Side-chain swaps in a minibinder against ribosome-binding factor A

The target was ribosome-binding factor A from Treponema pallidum: MKQVSQLRVRKLGEHIRAEIAQLIMLGKIKDPRVSPFLSVNWVDVSGGMVCARVYVSSFMGKYKTKQGVQGLESAAGFIRSVLAKKLRLRQCPRLSFVYDESVRDGFSLSRKIDRLESGGVQTEHA

The starting binder had 65 residues: SSEEIEEEIFEEILEEMDEEDREIVEKYREKYPDLSPQELLTILNNAHPKFYHYYVELGERLEAQ

The site included the target's helical residues R17, A21 and M25, the stretch from F37 to N41, S57 and F59, and the region around V103. The binder met it mainly with its third and fourth helices. All structures and effects on binding described here were computed, and none was measured in a laboratory.

The first variant swapped Q to D at position 65, and predicted affinity turned out lower. At the binder's tip, glutamine had rested against target L109 and hydrogen bonded through its backbone to target K112. The shorter, charged aspartate held no lasting contact, which may explain the loss. The starting design remained the running best.

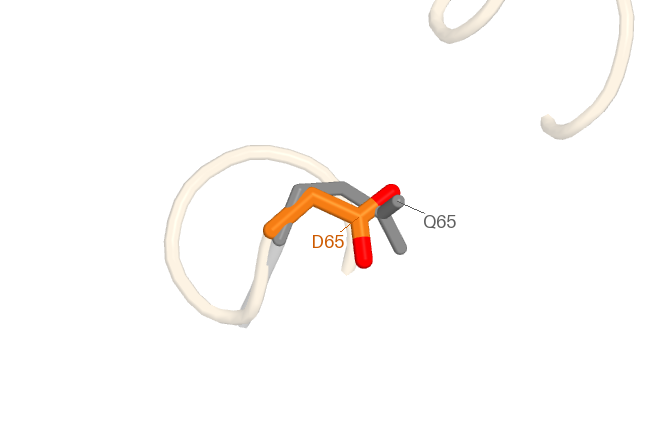
Q to D at position 65, with the old binder laid onto the new pose, the old side chain gray, the new one orange, and no target residue near enough to appear in blue. Only one of the repeated predictions is pictured each time, with dashes for its possible hydrogen bonds; the text goes by what most predictions agree on, which may be fewer bonds.

Swapping E to R at position 60 likely made a slightly tighter binder. On helix 4, glutamate had only grazed target R104, and arginine only grazed target S108, so the contacts offered little explanation. This variant became the running best.

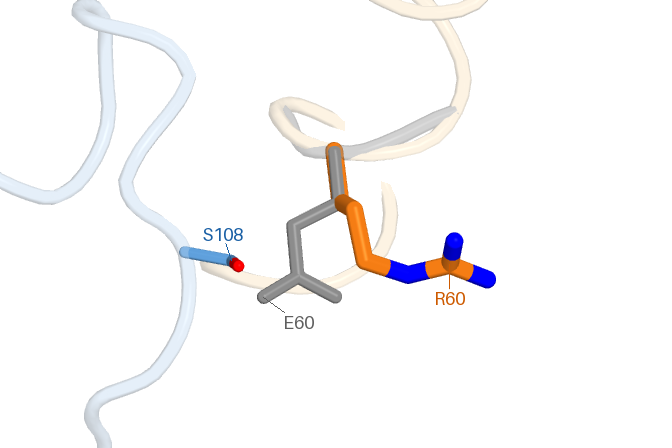
E to R at position 60 near target S108, with the old binder laid onto the new pose.

With E to H at position 63, the predicted result was a loss of binding. Glutamate had touched target G106 and hydrogen bonded to its backbone, whereas histidine bonded to the backbone of target R104. The exchange was apparently a poor one, and glutamate stayed.

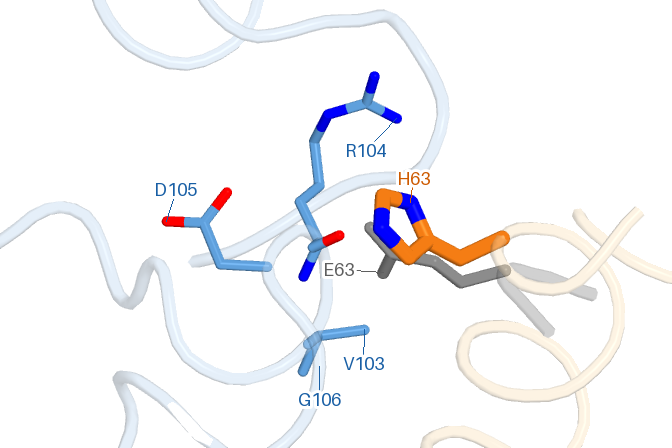
E to H at position 63, with target V103, R104, D105 and G106.

Given E to Q at position 63, the target was expected to find the binder an essentially unchanged partner. Glutamine traded the contact with target G106 for hydrogen bonds to target R104 and S108. The new bonds seemed only to replace what was lost, and the swap was set aside.

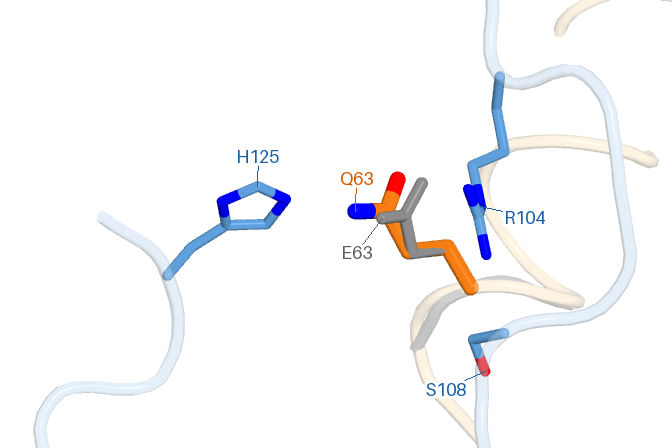
E to Q at position 63 near target R104, S108 and H125, with the old binder laid onto the new pose.

After Y to L at position 52, H to W at position 53 and R to Q at position 60, computed affinity was about the same. Leucine kept tyrosine's contact with target N41 and added W42. Tryptophan reached target L109 where histidine had lacked a partner, and glutamine met target G106. Binder A47, however, lost target M25. Gains and losses may have cancelled, and no swap was kept.

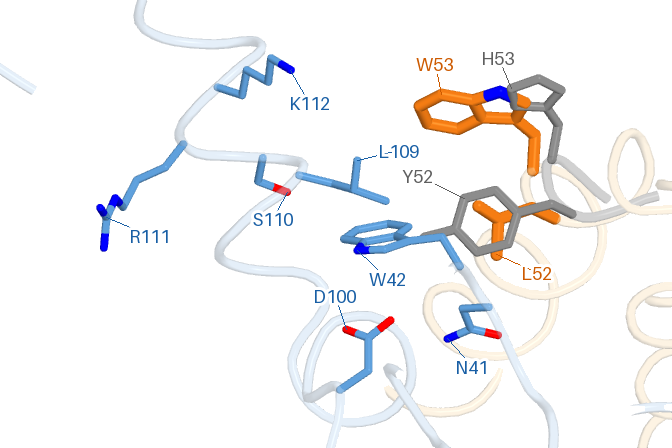
Y to L at position 52 and H to W at position 53, with target residues including N41, W42 and L109.

Y to F at position 52 was predicted to make the binder slightly tighter than the running best. Tyrosine had leaned on target N41, and phenylalanine did so while also reaching V103 and H125. Removing the hydroxyl perhaps let the ring settle against less polar neighbours. The swap was carried forward.

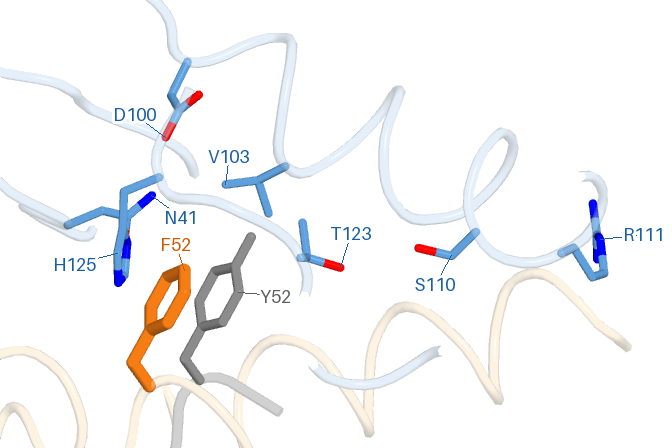
Y to F at position 52, with target residues including N41, V103 and H125.

When the binder took on R to K at position 60, modelled binding weakened. In the running best, arginine lay against target F107, but lysine found no stable partner. Both are positive, so arginine's reach and flat guanidinium group probably mattered more than charge alone. Arginine stayed.

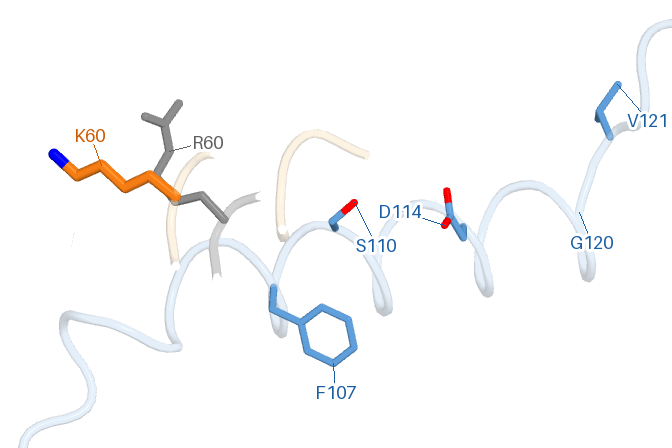
R to K at position 60, with target residues including F107, S110 and D114.

E to D at position 63 left the binder about as tight a partner in the prediction. Glutamate had contacted target F107, whereas aspartate made a salt bridge with target R104 and hydrogen bonds to S108. Meanwhile binder A47 lost target M25 and binder R60 lost target F107, possibly offsetting these polar gains. The running best stood.

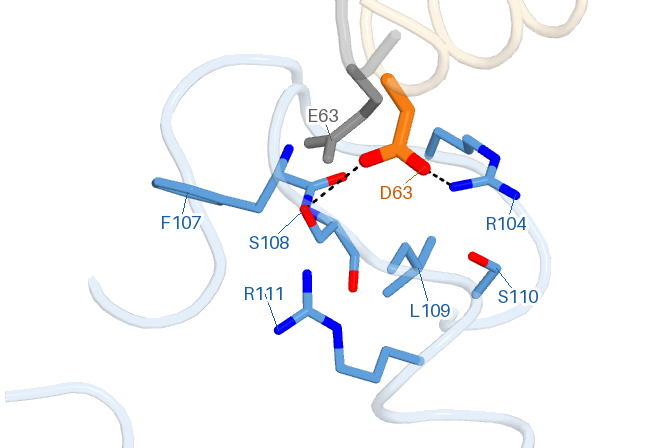
E to D at position 63, with target residues including R104, F107 and S108.

Following Q to Y at position 38, predicted affinity turned out far lower. Glutamine on helix 3 had sat against target F59, but with tyrosine the binder could not be placed reliably. The rigid ring may have been too bulky, though there was no dependable structure to confirm this. The swap was dropped.

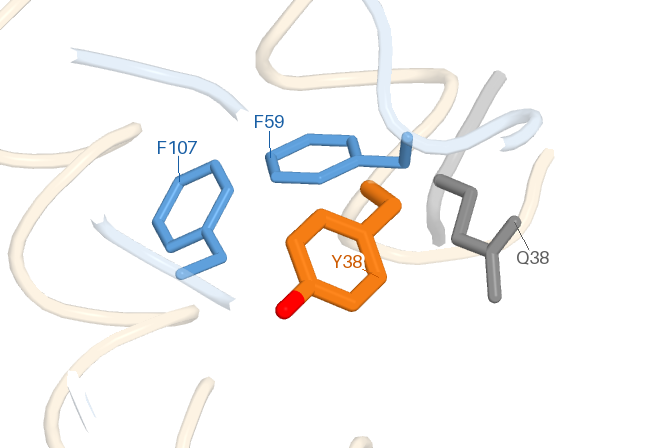
Q to Y at position 38, with target F59 and F107.

Together, L to H at position 35, Q to S at position 38 and I to V at position 43 made a tighter binder in the model. Histidine, in the loop before helix 3, kept the contact with target F37, and serine kept that with target F59. Valine retained target F37 but not M25, while binder L62 gained target F59. Smaller side chains may have let helix 3 seat better, but no single swap could be credited. All three entered the running best.

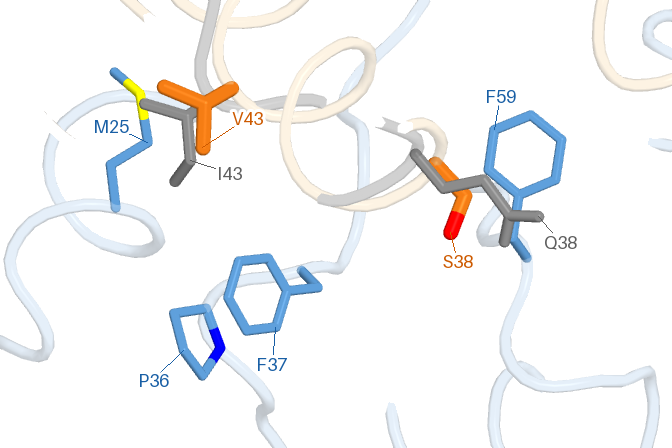
I to V at position 43 and Q to S at position 38, with target M25, P36, F37 and F59.

With I to V at position 13, A to S at position 47 and L to F at position 58, the computed result was an improvement in binding. Position 13 on helix 1 had no regular target contact before or after, and serine touched target M25 more lightly than alanine had. Phenylalanine replaced leucine against target F59, as binder L62 lost that contact. A pairing of aromatic rings was a plausible cause, though it was never tested alone. All three were kept.

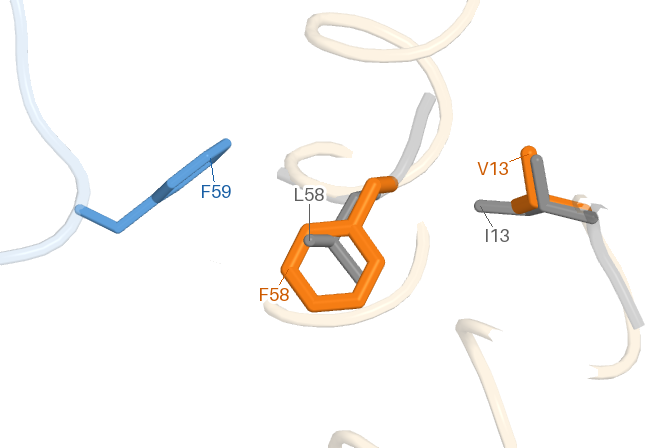
L to F at position 58 and I to V at position 13, with target F59 and the old binder laid onto the new pose.

Once L to Q at position 41, S to F at position 47 and V to F at position 56 were built in, the target was expected to find a far looser partner. Binder position 41 still only brushed target F59. The new rings made fuller contact than their predecessors, at position 47 with target M25 and at position 56 with target S102, V103 and L109, but binder V43 lost target F37. Added bulk may have disturbed the fit, and the variant was discarded.

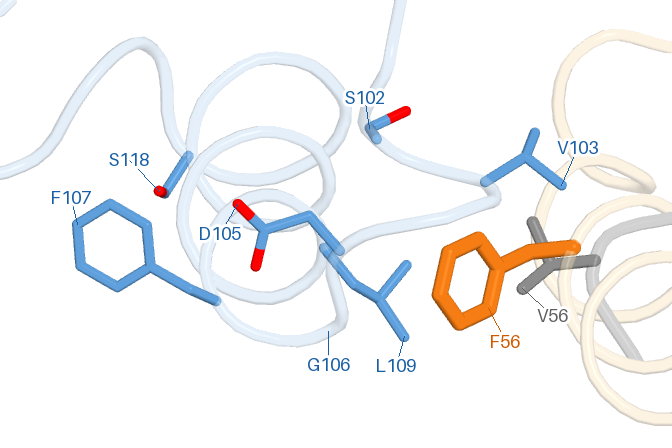
V to F at position 56, with target residues including S102, V103 and L109.

Predicted affinity after E to N at position 57 was essentially unchanged. Neither side chain engaged the target consistently, which suggested that this helix 4 position contributed little, despite some rearranged contacts elsewhere. Glutamate was retained.

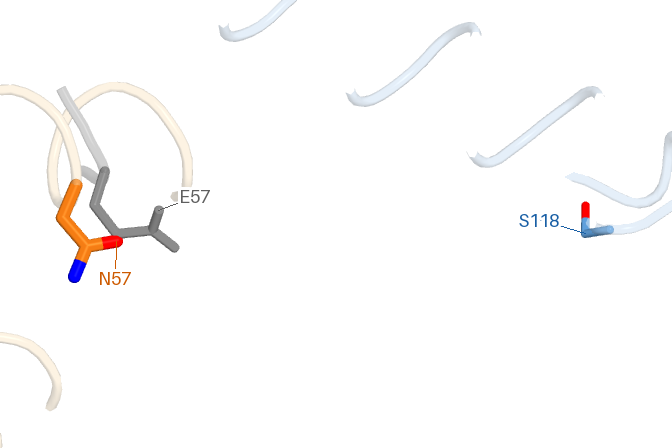
E to N at position 57, with target S118.

T to V at position 42 made the modelled binder looser than the running best. Threonine on helix 3 had nestled against target F37 and S39. Valine kept both and added F59, but the binder shifted, and its V43 lost target F37. Since the two side chains are close in shape, threonine's hydroxyl may have helped set the binder's position. Threonine stayed.

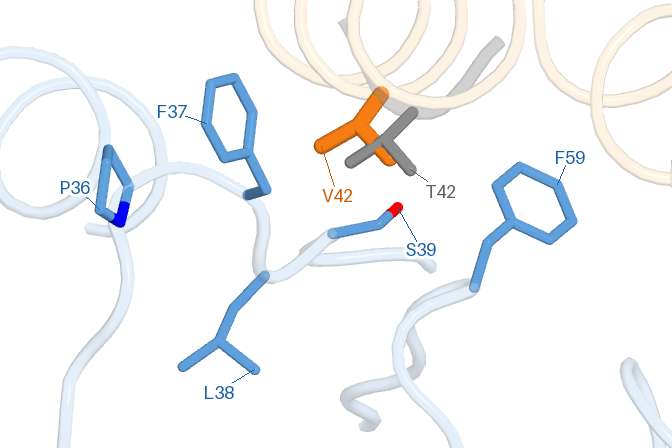
T to V at position 42, with target P36, F37, L38, S39 and F59.

When the binder took on S to V at position 47, F to T at position 52 and H to Q at position 53, the prediction was a large loss of binding. Valine pressed more fully on target M25, and position 53 remained without a partner. Threonine kept target N41, gave up H125, touched W42 and hydrogen bonded to R17. The binder moved, separating its T42 from target S39 and its V43 from target F37. That displacement may have outweighed the new contacts, and the swaps were rejected as a group.

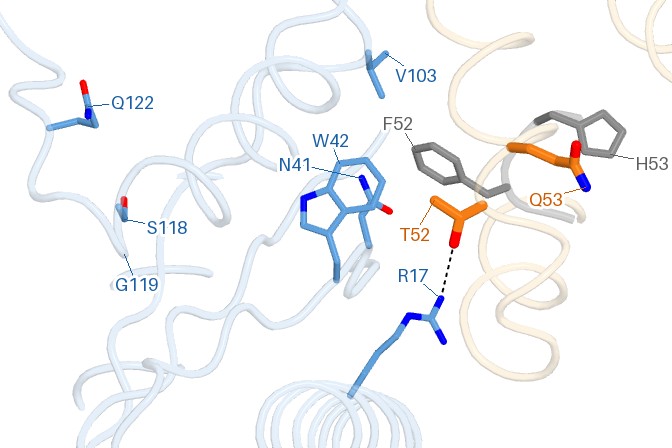
F to T at position 52 and H to Q at position 53, with target residues including R17, N41 and W42.

With H to I at position 35, N to Q at position 46 and R to L at position 60, the target was predicted to find a far looser partner. No trustworthy placement emerged. Previously, histidine had contacted target F37 and arginine had skimmed target F107. Asparagine had fitted against target A21 and M25, hydrogen bonding to the backbone of L38 and V40 and, through its own backbone, to R17. Glutamine's extra methylene could have spoiled that geometry, although the other swaps could not be cleared. None was kept.

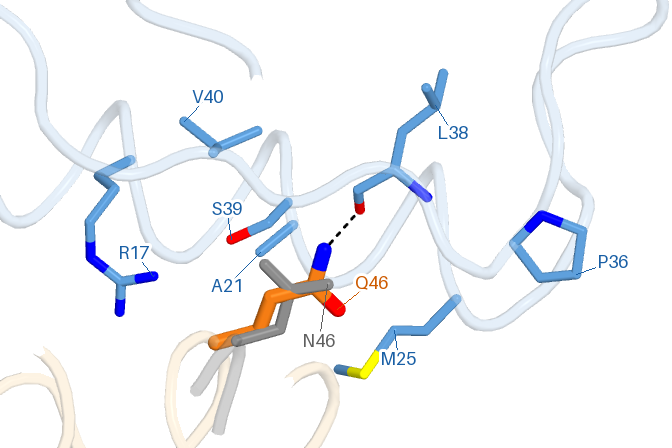
N to Q at position 46, with target residues including R17, A21, M25, L38 and V40.

The best design overall carried the new residues V13, H35, S38, V43, S47, F52, F58 and R60. Its interface was modelled with confidence, and it was predicted to bind far better than the start: SSEEIEEEIFEEVLEEMDEEDREIVEKYREKYPDHSPSELLTVLNNSHPKFFHYYVEFGRRLEAQ

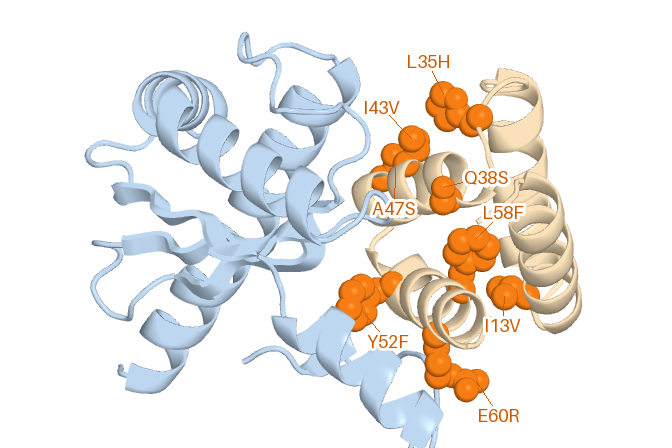
The final complex, with the target pale blue, the binder pale orange and the side chains that differ from the start as orange spheres.

The predictions favored a binder with compact side chains along helix 3. Binder H35, E39, T42 and V43 gathered around target F37, with V43 also reaching M25 in the final model. Binder N45 hydrogen bonded to target S39 and N41, and binder N46 to the target backbone, suggesting a need for short amides, though neither was tested alone. On helix 4, the favored design used aromatic rings: F52 against target N41 and H125, F58 against target F59, and the unvaried Y55 against target S39, F59 and V103, with a hydrogen bond to S57. Arginine was preferred at position 60, while position 63, which ended in a salt bridge with target R104, tolerated glutamate, aspartate or glutamine.

The predictions disfavored binder Y38, V42, K60, H63 and D65. Larger hydrophobic residues at position 47, along with Q46, T52 and F56, warranted caution, but lost only in combinations. Additional contacts did not by themselves improve predicted binding, and the designs that fared best appeared to keep helix 3 settled against target F37 and the adjoining strand.